The target was a DUF1150 domain-containing protein from Rhodobacterales.

Target sequence: MSEDHLSKVSLNDRTVYVCAVKVSDLPEKVAQGISEDQIYALNNSNGERLALVKDRSLAFVLARQNELHPVPVH

Starting nanobody sequence: QVQLQESGGGLVQAGGSLRLSCAASERLSRFTGMGWFRQGPGKEREFAAAIRFIGDRTYYADSVKGRFTISRDNDKNTVYLQMNSLKPDDTAVYYCAAATLYSSPDGISESDYDYWGQGTQVTVSS

This is the structural model for those sequences.
């Protein structure tokens, strides 16, 4: 079945990186309304920010719910 | 500074359709998701539909599943709610909401959203 094989190859292309983000480093209009000092970003391999997430564990849950392959970065 | 403007509400007969629009003053990529909530006469505001932009995953209240469809148009900075097979119980003020931060796994709680529109009235006559 080629769909299962293609899905596995597609999953490798869907790697996202879970990065801690200091809210003070965000642009003011993005930081507006965020009370935390540190949050988390899901970024793709191109560096595009896909999501901002309140908790690190939620970032992994959210990525997996969307069939993304989350990996942590420092 | 973020502004959300709903439009497309009005009076419609039961069984009819309406499409609501929510135009954002910023690009949709600024947000992690958007949703629609509604408040009927004498009721608490309740979740209707949401779209999480990562993966374009959609969520619906049981009362609207199969009848309502949420979608987006990034070029117009707009989210839509297509409402089909409308019932008198769908009569409500419909509010658009947007979130910059994921605070829960599914985005169905009001506390998940940072920005709110002023609402648009939908009235479904029998």
């Amino acid at each position: 079945m080629s769909e299962d094989h293609l899905s596995k190859v597609s999953l490798n292309d869907r790697t996202v990186y879970v990065c801690a983000v200091k809210v003070s480093d965000l642009p003011e209009k993005v930081a507006q309304g965020i009370s935390e000092d540190q949050i988390y970003a899901l970024n793709n391999s191109n560096g595009e920010r896909l999501a901002l997430v309140k908790d690190r564990s939620l970032a992994f849950v959210l990525a997996r719910q969307n069939e993304l392959h989350p990996v942590p970065v420092h | 500074q973020v502004q959300l403007q709903e439009s497309g509400g009005g009076l419609v007969q039961a069984g009819g359709s309406l499409r609501l629009s929510c135009a954002a003053s910023e690009r949709l990529s600024r947000f992690t998701g958007m949703g629609w909530f509604r408040q009927g006469p004498g009721k608490e505001r309740e979740f209707a539909a949401a779209i999480r932009f990562i993966g374009d995953r959609t969520y619906y209240a049981d009362s609207v599943k199969g009848r309502f469809t949420i979608s987006r148009d990034n070029d117009k900075n707009t989210v839509y709610l297509q409402m089909n097979s409308l019932k008198p119980d769908d009569t409500a003020v419909y509010y658009c909401a947007a979130a910059t931060l994921y605070s829960s796994p599914d985005g169905i709680s009001e506390s998940d959203y940072d920005y709110w529109g002023q609402g648009t009235q939908v009235t479904v006559s029998s």

All structures here were predicted, and every verdict on binding was computed from their interfaces rather than measured.

The first step was L101S, in the binder's CDR3, where leucine lay against target residues I39, L52, V53 and K54. Predicted affinity fell relative to the starting design, which remained the current lead. The variant could not be placed on the target with confidence. Serine was probably too small and polar to cover this largely hydrophobic patch.

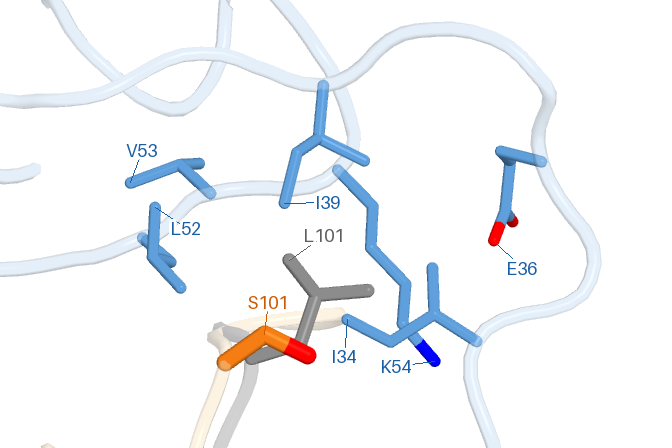
L101S, with the old side chain in gray, the new one in orange and target residues, including I39, L52, V53 and K54, in blue. Here and below, any dashes link polar atoms that lie close in one sampled model; the text goes by what most predictions agree on, which may be fewer bonds.

Next came Y102I, one position along. The tyrosine touched target A51, V53 and L62, while its backbone hydrogen-bonded to the backbone of target L52 and K54. With this mutation, modelled binding appeared enhanced, and the variant became the current lead. Isoleucine kept the backbone pairing and the contacts with V53 and L62, and exchanged A51 for target L58. A compact, branched side chain may have fitted better between the target's strand and helix.

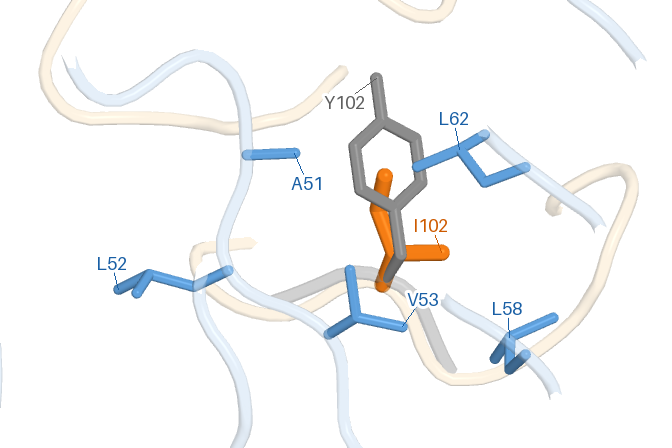
Y102I beside target A51, L52, V53, L58 and L62.

I102L then replaced that isoleucine, which rested on target V53, L58 and L62, with its isomer. The prediction left the binder holding the target less tightly, so isoleucine stayed. Leucine preserved the backbone bonds and still met V53 and L62, but missed L58. Since the two residues are alike in size and hydrophobicity, the difference probably came from where the side chain branches.

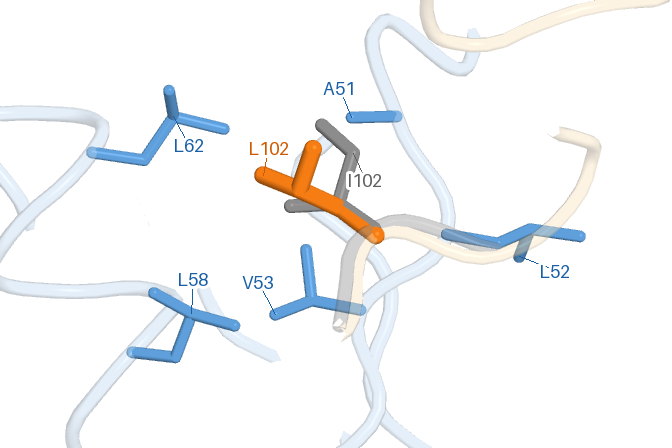
I102L beside target A51, L52, V53, L58 and L62.

D114L changed a CDR3 aspartate that only grazed target G33. This variant showed far poorer predicted binding and was dropped. Leucine reached target V30, but the whole binder shifted. Binder R30 and R57 lost their hydrogen bonds to the backbone of target K29 and Q65, respectively, and binder L101 left target I39. In this setting, the new hydrophobic contact seemed to come at the expense of established ones.

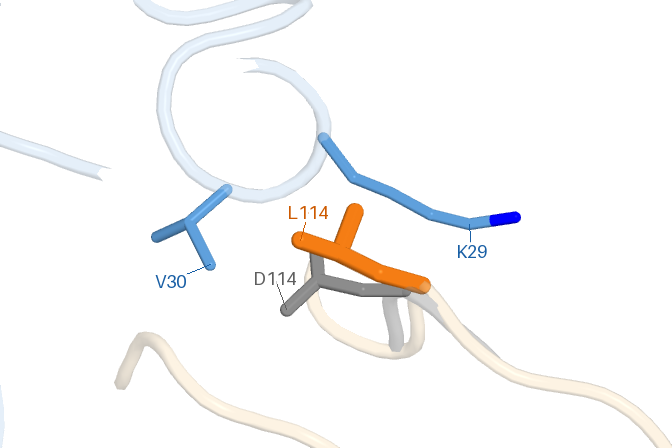
D114L near target K29 and V30, with the old binder laid onto the new pose.

L101T returned to the binder leucine that covered target I39, L52, V53 and K54. Computed binding deteriorated, and the current lead was kept. Threonine touched target I34, L52 and K54 but reached neither I39 nor V53, which suggested that a short, partly polar side chain left the patch underfilled.

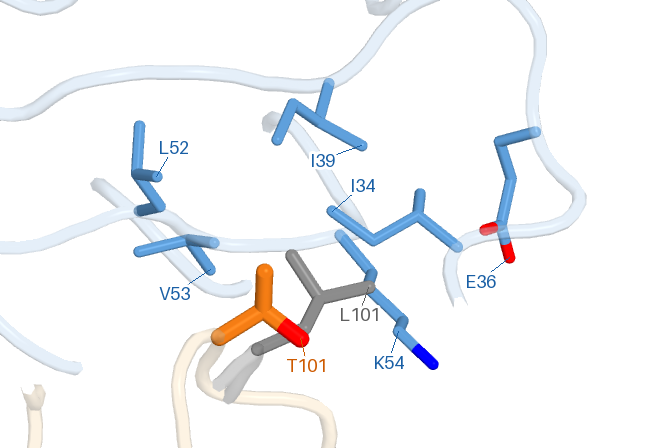
L101T among target I34, I39, L52, V53 and K54.

L101Y put a larger residue in place of the same leucine, over target I39 and L52 to K54. The interface was predicted to bind worse, so leucine was retained. Tyrosine contacted target I34, E36, L52 and K54 and hydrogen-bonded to E36, yet it missed I39 and V53, and binder I102 lost target L58. An added hydrogen bond apparently could not make up for a poorer hydrophobic fit.

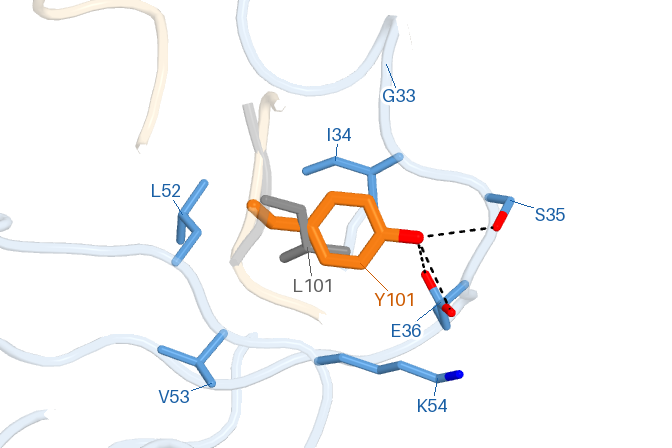
L101Y among target I34, E36, L52, V53 and K54.

The following step combined R57S in CDR2 with D114L. The arginine hydrogen-bonded to the backbone of target Q65 and leaned on N66, while the aspartate skimmed target G33. Predicted affinity dropped below that of the current lead, and the pair was set aside. Serine hydrogen-bonded to N66, and leucine lay against target K29 and V30. Binder I54, T100 and P105 gained contacts with target N66, V30 and V61, respectively. However, binder R30 lost its bond to K29, L101 left target I39, and I102 lost its backbone bond to target K54. These losses may have outweighed the gains.

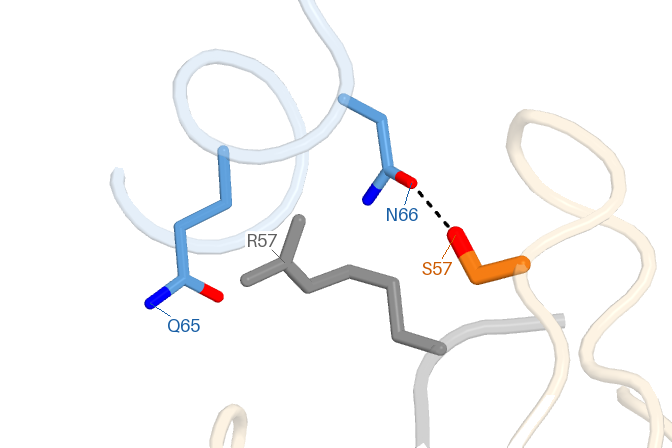
R57S beside target Q65 and N66.

E26Q and I102M were also made together. In the current lead, E26 of CDR1 only brushed target K29, whereas I102 sat against target V53, L58 and L62. In their presence, modelled binding appeared diminished, and neither was kept. Glutamine found no steady partner, and binder R30 lost its bond to the K29 backbone. Methionine maintained the backbone pairing but, like leucine, missed L58. Either mutation could have been responsible.

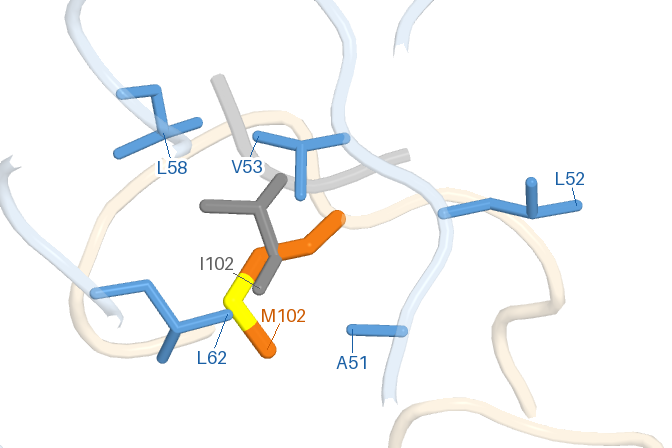
I102M beside target A51, L52, V53, L58 and L62.

R52L and R57S then replaced two arginines in CDR2. Binder R52 made glancing contact with target L62 and Q65, and R57 bonded to the Q65 backbone and rested on target N66. The resulting binder was expected to hold the target more tightly and became the current lead. The new leucine only grazed L62, while serine hydrogen-bonded to N66. Binder T32 gained a hydrogen bond to the backbone of target L52, although I102 lost target L58 and L62. Removing long, charged side chains may have let the binder settle differently against the strand, but this step alone could not divide the credit.

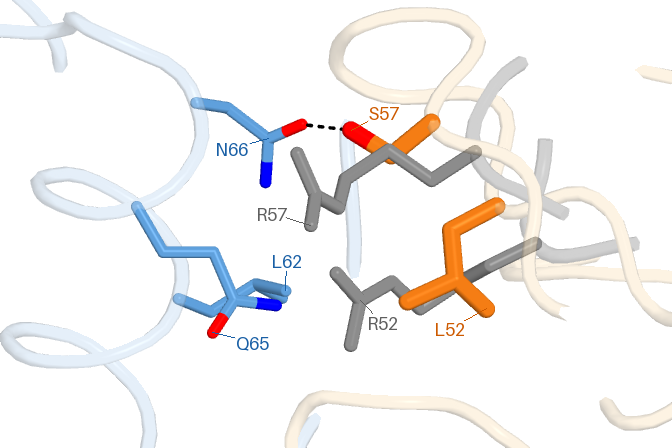
R52L and R57S beside target L62, Q65 and N66.

S29R altered a CDR1 serine that lightly touched target R49. The variant showed essentially unchanged predicted binding and was not adopted. Arginine merely brushed target E48 and R49, forming no salt bridge with the glutamate. The position was probably too peripheral for this exchange to matter.

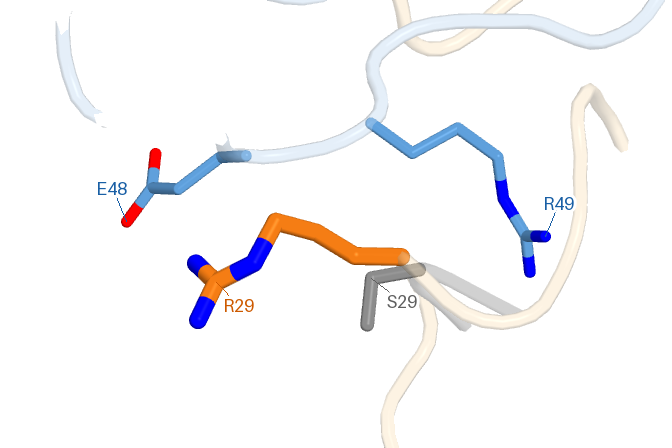
S29R near target E48 and R49.

I102S replaced an isoleucine that now contacted target V53 and still paired with the backbone of target L52 and K54. Computed binding deteriorated sharply, and isoleucine stayed. Serine kept those same contacts, but binder T32 lost its bond to target L52 and binder I54 came away from target L62. Hydrophobic bulk here may have supported the surrounding interface in a way that backbone pairing alone could not.

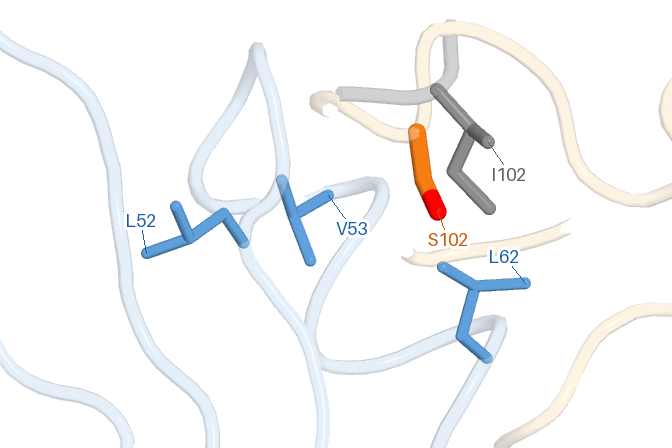
I102S beside target L52, V53 and L62.

L52R restored the binder's original arginine in place of the leucine that grazed target L62. The interface was predicted to bind far worse, so leucine remained. Arginine pressed against L62, binder I102 regained target L58 and L62, and Y115 bonded to the backbone of target Q32. Meanwhile, binder T32 lost its bond to target L52, I54 left target L42, and S103 left target K54. This reversal showed that leucine mattered in the predictions when S57 was present, probably through how the binder sat, since its own contact was so slight.

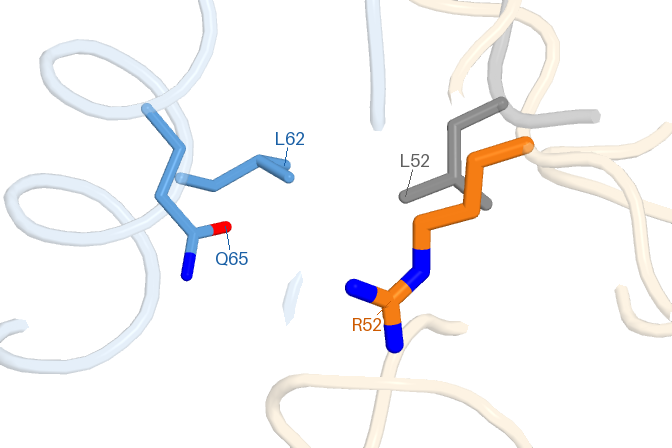
Binder L52R beside target L62 and Q65.

L101D introduced a negative charge where leucine lay over target I39, L52, V53 and K54. Predicted affinity fell steeply, and the current lead stood. No reliable arrangement of the complex emerged. Burying a carboxylate among hydrophobic groups is costly, and the nearby lysine apparently offered no rescue. Together with serine, threonine and tyrosine, aspartate pointed to a need for both leucine's shape and its nonpolar character.

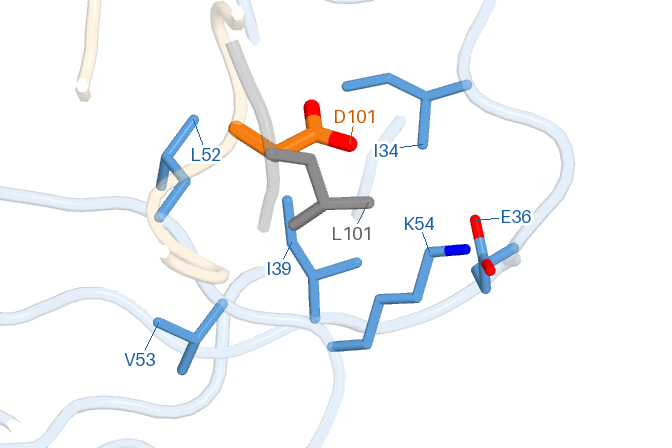
L101D, laid onto the earlier design's pose, among target I34, I39, L52, V53 and K54.

D106L changed a CDR3 aspartate that had no lasting contact with the target. With leucine there, modelled binding appeared greatly diminished, and the mutation was discarded. Leucine just reached target Q65, binder E26 gained a salt bridge with target K29, and I102 lost target V53. These changes hardly explained so large an effect, though the aspartate may have helped maintain the loop's shape.

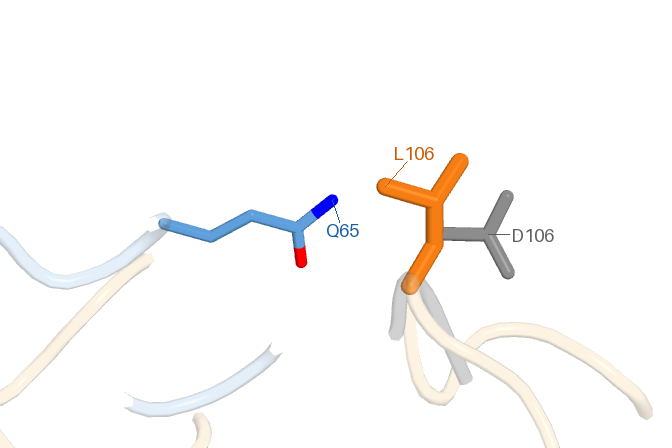
D106L near target Q65.

D114L was then made on the current lead, which carried R52L and R57S and in which D114 had no steady target partner. The prediction had this binder gripping the target more tightly, and it became the current lead. Leucine settled against target G33, and binder E26 formed a salt bridge with target K29, without the losses seen in the earlier D114L variants. This design differed from the R57S and D114L variant only by R52L, so the value of leucine at 114 seemed to depend on how CDR2 seated the binder.

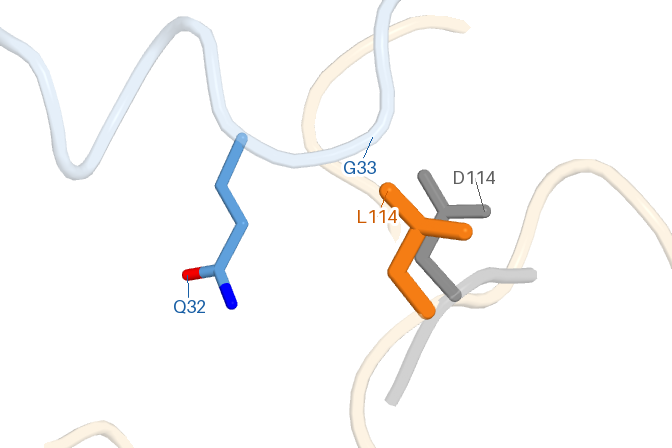
D114L beside target Q32 and G33.

L114Y exchanged that leucine, resting on target G33, for an aromatic residue. The variant showed better predicted binding and took over as the current lead. Tyrosine covered both Q32 and G33 of the target, and the neighbouring binder Y115 gained a hydrogen bond to Q32. Glycine leaves the backbone exposed, and a broad, flat ring plausibly suited that surface.

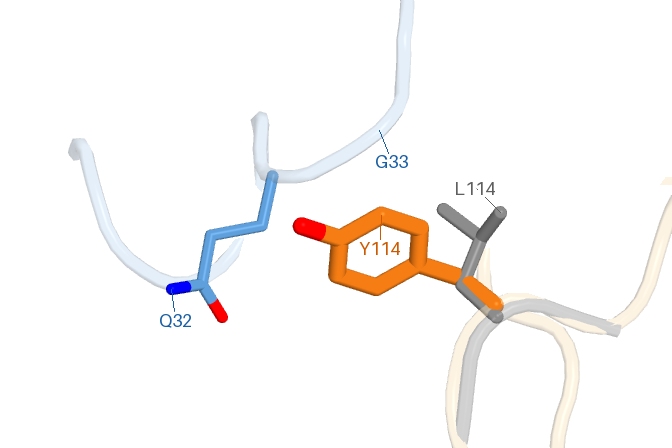
L114Y beside target Q32 and G33.

Y114R swapped the ring lying across target Q32 and G33 for a flexible, charged side chain. Computed binding deteriorated, so tyrosine was kept. Arginine touched G33 and hydrogen-bonded to its backbone, but it gave up Q32, and binder Y115 lost its bond to that residue. Covering this target loop seemed to be worth more than the new polar contact.

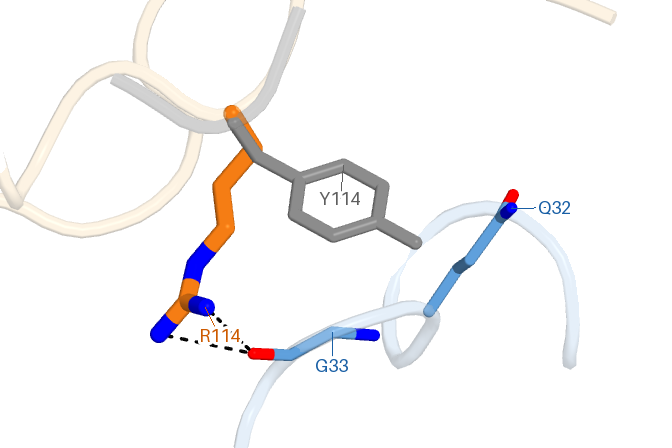
Y114R beside target Q32 and G33.

T100V and Y115F each removed a hydroxyl group from CDR3. The threonine lightly touched target V30, I34 and L52, while the tyrosine lay against target Q32 and hydrogen-bonded to it and to the backbone of target K29. The modelled interface bound worse, and neither mutation was carried forward. Valine made firmer contact with V30, but phenylalanine only skimmed K29. Loss of the tyrosine's hydrogen bonds was a likely cause, although neither mutation was tested alone.

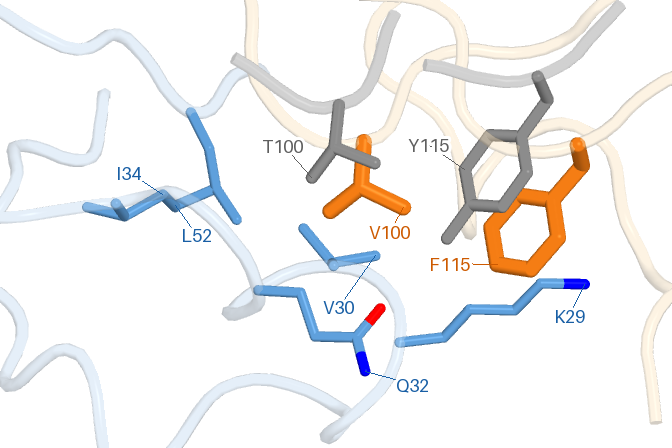
T100V and Y115F among target K29, V30, Q32, I34 and L52.

G55I was paired with Y114K, changing a CDR2 glycine that brushed target N66 and the tyrosine over target Q32 and G33. Predicted affinity fell far below that of the current lead, which was retained. The complex could not be modelled with confidence, so no contacts were available to explain the result. Isoleucine may have strained a turn that needed glycine, lysine may have been a poor substitute for the ring, or both.

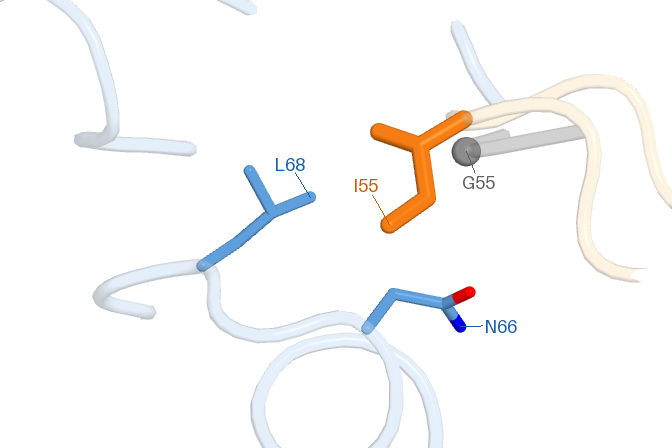
G55I near target N66 and L68.

The best design overall was the one reached with L114Y. It carried R52L, R57S, Y102I and D114Y relative to the starting nanobody and was predicted to bind far better, through a confidently modelled interface.

Final sequence: QVQLQESGGGLVQAGGSLRLSCAASERLSRFTGMGWFRQGPGKEREFAAAILFIGDSTYYADSVKGRFTISRDNDKNTVYLQMNSLKPDDTAVYYCAAATLISSPDGISESDYYYWGQGTQVTVSS

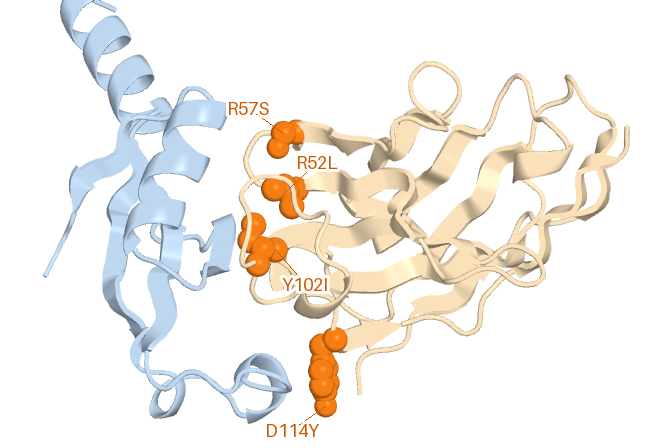
The final complex, with the target in pale blue, the binder in pale orange and side chains that differ from the start as orange spheres.

For this target, the predictions favored a CDR3 anchored along target L52 to K54. At binder position 101 they preferred leucine, covering that stretch together with target I34 and I39, and at 102 isoleucine, with its backbone paired to the target's. Tyrosines at binder 114 and 115 suited target K29, Q32 and G33, the first by covering the surface and the second probably through its hydrogen bonds. In CDR2, leucine at 52 was favored alongside a serine at 57 that bonded to target N66. Binder I54 and P105 supplied further hydrophobic contact, including with target L62 and L58, respectively, while binder R30, T32 and Y59 hydrogen-bonded to target K29, L52 and Q65, in that order.

The predictions disfavored small polar residues, aspartate or tyrosine at binder position 101, serine or even leucine at 102, arginine at 114, a return to arginine at 52 alongside S57, and leucine in place of D106. Above all, they favored adding contacts at the rim only when the hydrophobic fit and backbone pairing of binder L101 and I102 were preserved.